# Side-chain changes in a minibinder against putative nucleoredoxin-like protein 2

The site on putative nucleoredoxin-like protein 2 from Aspidochirotida posed a problem of mixed chemistry. Its largely helical surface set nonpolar side chains among charged ones, and while burying the former is generally favorable, stripping water from the latter is costly. Structures and binding effects alike were computed, and none of these binders was made or assayed.

Target sequence: MKPSLTEIGRTAQIRMNIFEGKTLWRLTEEQESPVDVKETLKDKVVGLYFTAKWSPPCQEFMPLLCEVYQQLIERKLPFEIVHISCDKDQVEMKETLQKFRVCWPYLGFADKHTSDLVEQFNIIAVPKLIILSPDGEVISETGRKEVADRGIVCFKFWQCAAKID

Starting binder, 77 residues: NQEELRKEVEKDIKEFKAFQEELLKGKVTKAEADRAVDIAFAIFDKIVKLKNGKDLMDRLFDIHAEFQKRVREQEAQ

Folding the sequences together gives this model.
């Protein structure tokens, strides 16, 4: 049984509302550029990645996440990360992005939306990785553990779990 | 049909576990680990087509996670 038009519309609106009116950026070849939010996130499993340089667990997790992300992109799988910095200032955020040669999108520093997302997802510690289905529904709040335990296969688990239920 | 697909997936999972055990008799190479990922992905793609495939999905995930743990243990030695 297919969901009603109202249910489909609510799901699409929820995903659009998360980043509607917001600018996401990408660091490519040492240059920042804005991204088309709709096209960048369309039909993908999205990881909301809350992180900060001041957190030693984030320093430990970042290389692992980068490796999994790169393997997923090389396999052309529909996955994207949105980097949400909880750093003290923009310099620390930029240093992290450059250190790890991050090529996934990020929310601009000090955007009010950061505090809104932290509250919405009850982020009390970093790193935190929230996994959203292509329809914008939360399918995991423990993405950090799934990446660490399972490597790139975690993506298929996320994709299958959302569709099976 | 769903019954035939489910039996196929159960067979695939059993064969995948046997494949992993064969690899673990020696030191698993990167190419072999990558092949295991491709096999796991192919089985997950079949499970997506099952009406009630959650138990098989969980089982395959556990089998592959254990394999990855044992491969990491080899690399640490």
């Amino acid at each position: 049984m297919k969901p009603s038009l109202t249910e489909i519309g609510r799901t699409a609106q929820i995903r659009m509302n998360i980043f509607e009116g917001k600018t996401l950026w990408r660091l490519t070849e040492e240059q920042e550029s804005p991204v088309d939010v709709k096209e960048t996130l369309k039909d993908k499993v999205v990881g909301l990645y809350f992180t900060a340089k001041w957190s030693p667990p984030c320093q430990e997790f970042m290389p692992l996440l980068c490796e999994v992300y790169q393997q997923l992109i090389e396999r052309k799988l529909p996955f994207e990360i949105v980097h949400i910095s909880c750093d003290k200032d923009q310099v620390e955020m930029k240093e992290t992005l450059q250190k790890f040669r991050v090529c996934w999108p990020y929310l601009g520093f000090a955007d009010k939306h950061t505090s809104d997302l932290v509250e919405q997802f009850n982020i009390i510690a970093v790193p935190k990785l929230i996994i959203l289905s292509p329809d914008g529904e939360v399918i995991s709040e423990t993405g950090r553990k799934e990446v660490a335990d399972r490597g790139i296969v975690c993506f298929k688990f996320w994709q299958c779990a959302a569709k099976i239920d | 049909n769903q019954e035939e697909l489910r039996k196929e997936v159960e067979k695939d999972i059993k064969e995948f576990k046997a494949f992993q055990e064969e690899l673990l008799k020696g030191k698993v190479t990167k190419a072999e680990a990558d092949r295991a990922v491709d096999i796991a992905f192919a089985i997950f793609d079949k499970i997506v087509k099952l009406k009630n495939g959650k138990d098989l999905m969980d089982r395959l995930f556990d089998i592959h996670a254990e394999f990855q743990k044992r491969v990491r243990e080899q690399e640490a030695q």

Initially, Val37, Phe41, Phe44 and Val48 on binder helix 2, and Met57, Phe61 and His64 on helix 3, lay against the target. Binder Asp38 and Asp45 formed salt bridges with target Arg75 and Lys156, respectively. Each design was made from the best one so far, termed the template.

1. F44D with K54V was strongly disfavored by the calculation. Binder Phe44 had rested against target Val153, Lys156 and Cys160, whereas Lys54, on helix 3, had no steady contact. The variant could not be placed reliably on the target. Putting a carboxylate on a largely nonpolar patch was a plausible cause, although the two changes were not separated.

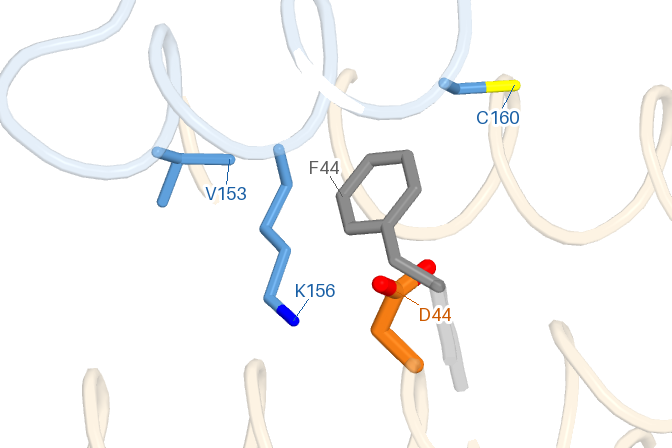
F44D is shown with the old side chain in gray, the new one in orange, and target Val153, Lys156 and Cys160 in blue. These views use one predicted model apiece and draw its polar contacts as dashes; the discussion ignores those that don't recur across predictions.

2. A40F was predicted to boost binding, and this design became the template. On binder helix 2, alanine had made no steady contact, but phenylalanine reached target Val153 and Lys156. Covering the valine and the lysine's hydrocarbon stem probably outweighed the loss of contact between binder Phe41 and target Ile152.

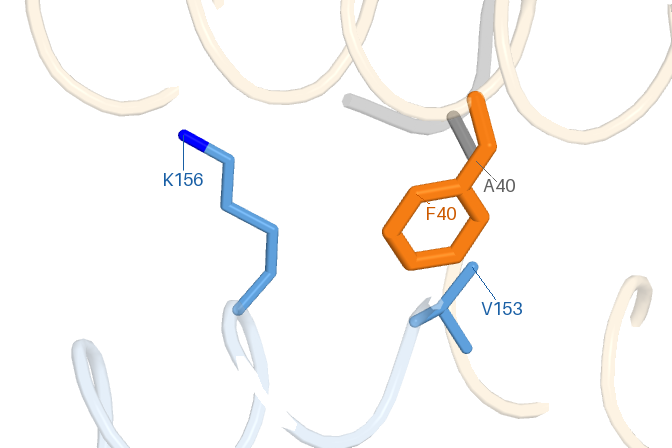
A40F is shown beside target Val153 and Lys156.

3. The calculation strongly favored K30R with Q68Y, and both were carried forward. On binder helix 2, Lys30 had only grazed target Gln71, whereas arginine formed a salt bridge with Glu67. On helix 3, Tyr68 traded glutamine's hydrogen bond to the target Arg150 backbone for broader contact across Asp149, Arg150 and Gly151. Either gain could have offset the loss of binder Asp45's salt bridge.

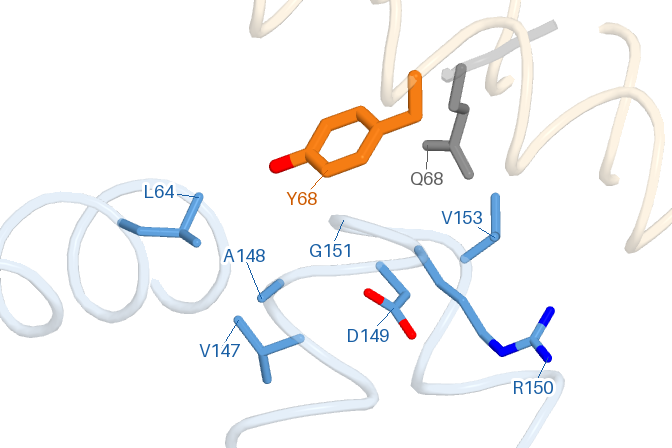
Q68Y is shown with target residues including Asp149, Arg150 and Gly151.

4. V37D left predicted binding essentially unchanged, so the template stood. Binder Val37 had touched target Arg75 and Ile152; aspartate kept only Ile152, which binder Phe41 also regained. The nearby positive charge of target Arg75 may have made an acid tolerable here.

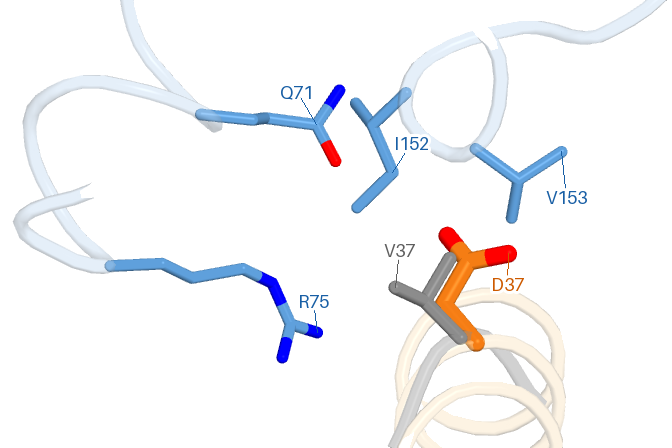
V37D appears with target Gln71, Arg75, Ile152 and Val153.

5. N52G with H64Y was predicted to diminish binding and was set aside. Binder loop position 52 had no steady contact in either form, and Tyr64 met target Val153 as histidine had. Binder Arg30 lost its salt bridge to target Glu67, but contacts at the changed positions did not explain the result.

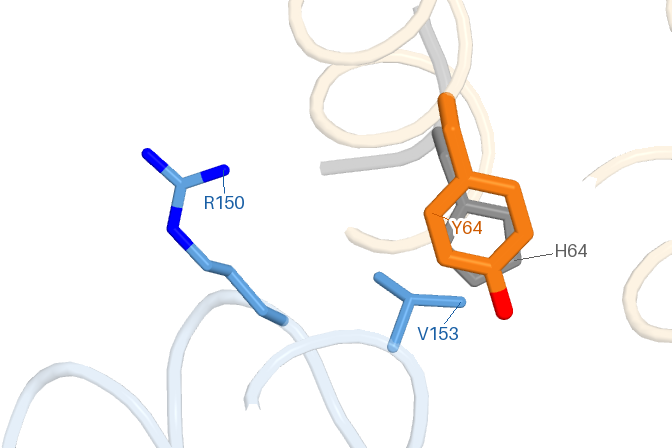
H64Y is drawn beside target Arg150 and Val153.

6. Together, V37A, F61Y and Y68F were strongly disfavored by the calculation. The smaller binder Ala37 no longer reached target Arg75. Binder Tyr61 gave up target Lys156 and Cys160, met Arg150 and hydrogen-bonded to the Phe157 backbone, while binder Met57 also lost Cys160. Binder Phe68 kept tyrosine's contacts and added target Ala148. Thinner nonpolar packing around positions 37, 57 and 61 may have been responsible, but no change was isolated.

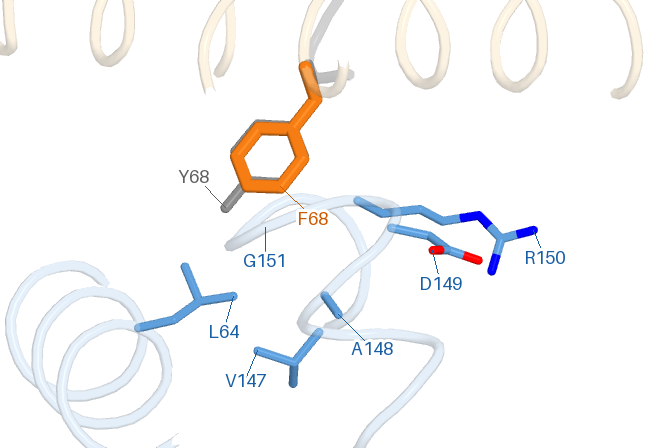
Y68F is shown with target residues including Ala148, Asp149, Arg150 and Gly151.

7. M57R with Y68N was predicted to diminish binding greatly. Binder Arg57 still touched target Cys160, but brought a charge to a nonpolar contact. Binder Asn68 replaced the ring's coverage of target Asp149, Arg150 and Gly151 with a hydrogen bond to the Arg150 backbone. This resembled the starting glutamine's arrangement and was probably a poor exchange.

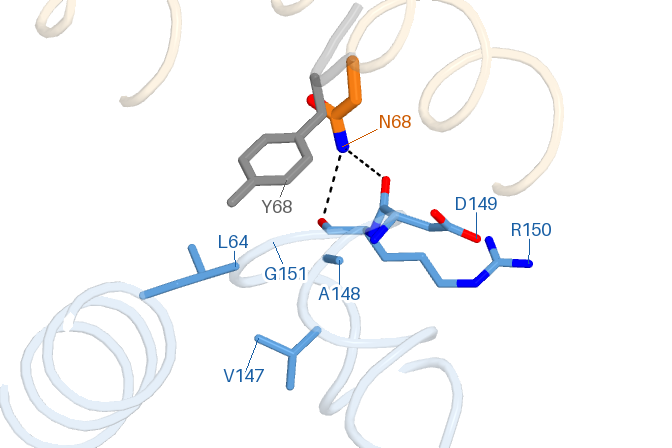
Y68N appears near target Asp149, Arg150 and Gly151.

8. The calculation was indifferent to R30Q with D34E, and neither was kept. Binder Gln30 lost the salt bridge to target Glu67, and Glu34, also on helix 2, lost a backbone-mediated hydrogen bond to target Arg75. Both made only glancing contacts, so these polar links appeared dispensable.

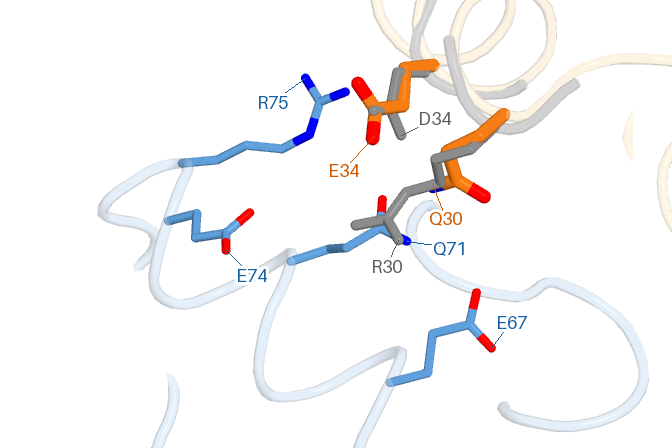
R30Q and D34E are drawn with target Glu67, Gln71, Glu74 and Arg75.

9. The design bearing F41M, Y68F and R72P was disfavored by the calculation. Binder Phe41 had spanned target Leu77, Val153 and Lys156, but methionine retained only Lys156. Binder Phe68 preserved tyrosine's contacts, while Pro72 lost arginine's hydrogen bond to the target Ala148 backbone. Reduced packing and proline's tendency to distort a helix, here helix 3, were both plausible costs.

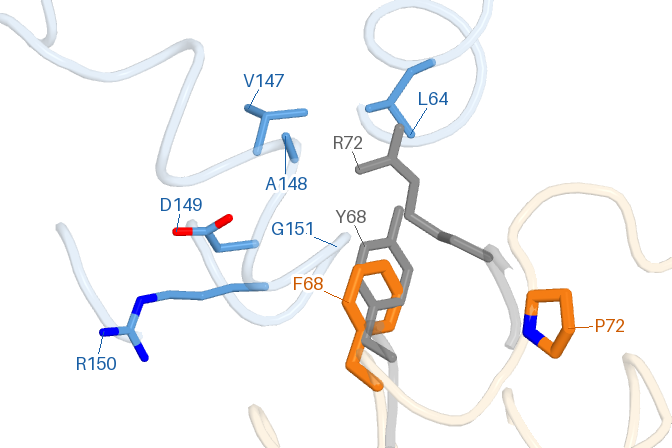
Y68F and R72P are shown near target Ala148, Asp149, Arg150 and Gly151.

10. G26K, F61L and H64Y were jointly predicted to boost binding, and all entered the template. Binder loop position 26 remained without a steady contact, and Tyr64 stayed on target Val153. Binder Leu61 kept target Phe157 but exchanged Lys156 and Cys160 for Arg150. Binder Phe40 and Phe44 now reached target Phe157, and Asp45 recovered its salt bridge, though Met57 left target Cys160. The smaller leucine may have let neighboring rings settle around Phe157. Because H64Y had also featured in the disfavored design 5, its own contribution remained uncertain.

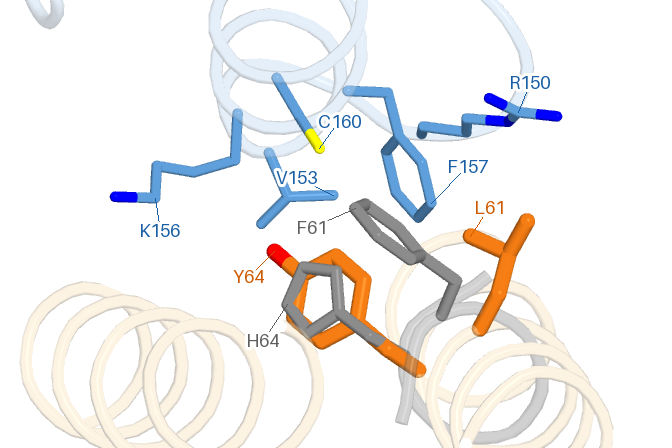
F61L and H64Y appear with target Arg150, Val153, Lys156, Phe157 and Cys160.

11. The calculation disfavored F41M with A65N. Binder Met41 kept target Leu77 and Lys156 and gained Ile152, but both it and binder Val37 lost Val153. Asn65, on binder helix 3, merely brushed target Asp149 and Arg150. As in design 9, a flexible methionine seemed an incomplete substitute for the broad ring.

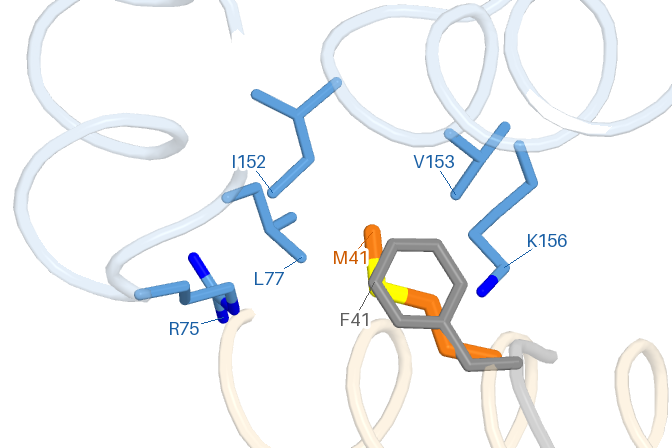
F41M is drawn among target Arg75, Leu77, Ile152, Val153 and Lys156.

12. K7E with Y68N was predicted to diminish binding. Position 7, on binder helix 1, made no steady contact before or after. Binder Asn68 only skimmed target Asp149, Arg150 and Gly151, and binder Val37 lost target Val153. Removal of the tyrosine ring was the likelier cause, although an effect of the charge reversal could not be excluded.

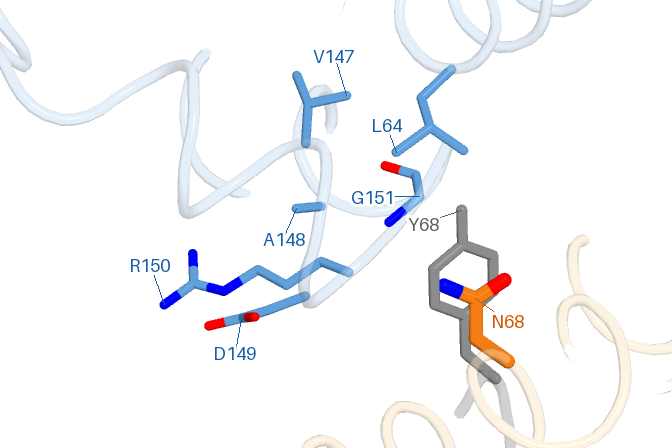
Y68N is shown alongside target residues including Asp149, Arg150 and Gly151.

13. F40W, V48W and L61W were strongly disfavored by the calculation. Each tryptophan nevertheless touched more of the target: binder Trp40 added Lys156, Trp48 pressed against the previously grazed Cys160, and Trp61 added Asp149 and Val153. Binder Val37, however, lost target Val153. The contacts alone did not account for so large a decline, though three bulky indoles may have crowded the interface.

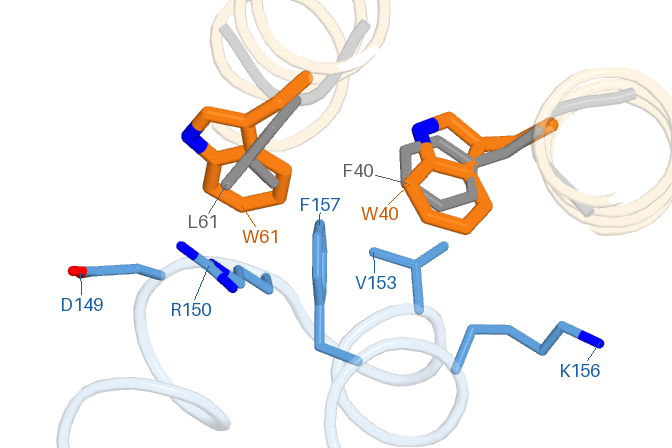
L61W and F40W appear with target Asp149, Arg150, Val153, Lys156 and Phe157.

14. Combining K27P, L61F and Y68Q was predicted to diminish binding sharply. Binder loop position 27 had no steady contact either way. Binder Phe61 added target Lys156, but binder Phe40 lost Phe157 and Val37 lost Val153. Binder Gln68 returned to hydrogen bonding with the target Arg150 backbone. The two reversions probably undid earlier gains in packing, and proline may also have strained the loop.

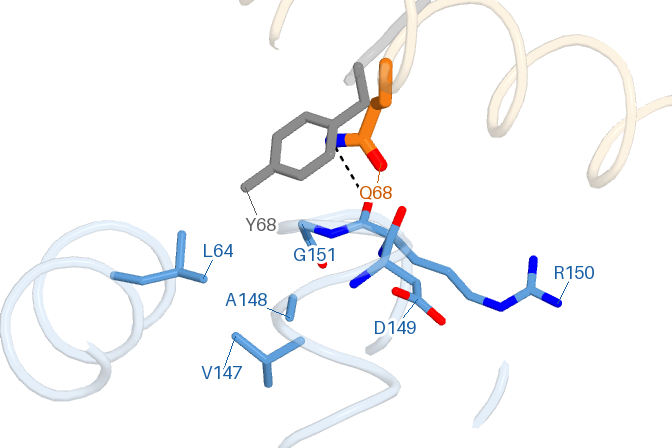
Y68Q is drawn near target Asp149, Arg150 and Gly151.

15. The calculation disfavored F40W, F41L and M57R together. Binder Trp40 added target Lys156, and Arg57 kept methionine's contact with target Phe157. Binder Leu41, however, lost target Leu77 and Val153, and Val37 also parted from Val153. Poorer coverage by the smaller leucine fitted both Met41 designs, although bulk at position 40 or charge at 57 could have contributed.

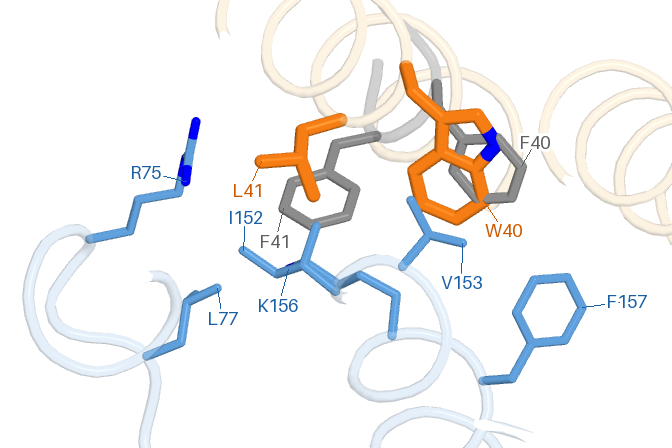
F41L and F40W are shown with target residues including Leu77, Val153, Lys156 and Phe157.

16. D38R, D45Q and Y64F were predicted to diminish binding greatly, and no reliable bound arrangement emerged. In the template, binder Asp38 and Asp45 had paired with target Arg75 and Lys156, while Tyr64 lay on target Val153. Reversing one charge and neutralizing the other plausibly spoiled the match to these basic residues; the effect of removing the hydroxyl was not resolved.

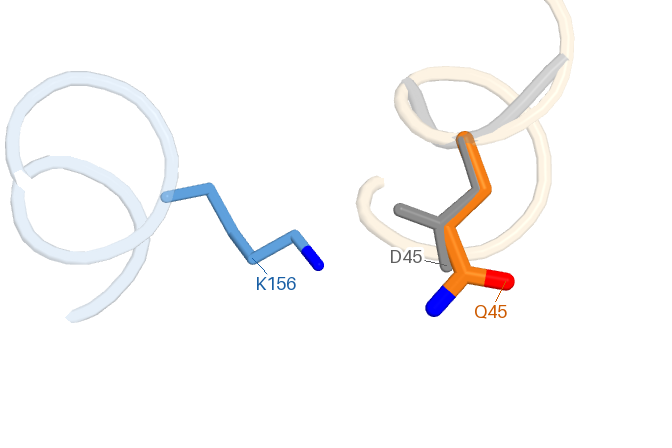
D45Q is shown beside target Lys156, with the variant laid onto the template's pose.

Design 10 was the best overall, carrying G26K, K30R, A40F, F61L, H64Y and Q68Y. The calculation strongly favored it over the starting binder and modelled its interface with confidence.

Final sequence: NQEELRKEVEKDIKEFKAFQEELLKKKVTRAEADRAVDIFFAIFDKIVKLKNGKDLMDRLLDIYAEFYKRVREQEAQ

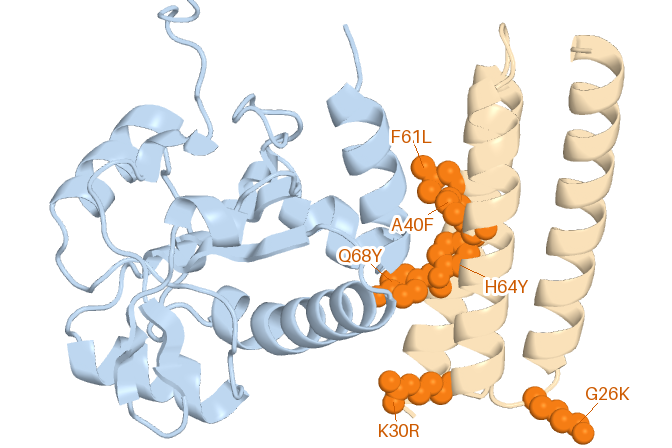
The final complex is shown with the target in pale blue, the binder in pale orange, and side chains differing from the start as orange spheres.

The predictions favored a nonpolar binder face over target Val153, Lys156 and Phe157, with phenylalanines at binder positions 40, 41 and 44, supported by Met57, Leu61 and Tyr64. Only the benefit of Phe40 was shown by a single change. They also favored Tyr68 lying across target Asp149 to Gly151, and acids at binder positions 38 and 45 facing target Arg75 and Lys156. Binder positions 30, 34 and 37 appeared more tolerant, and Arg30 ultimately paired with target Glu74 instead of Glu67. The binder features to avoid, all inferred from combined changes, were charge at 44 or 57, nonaromatic replacements at 41, amides at 68, loss of the acids at 38 and 45, and several tryptophans at once.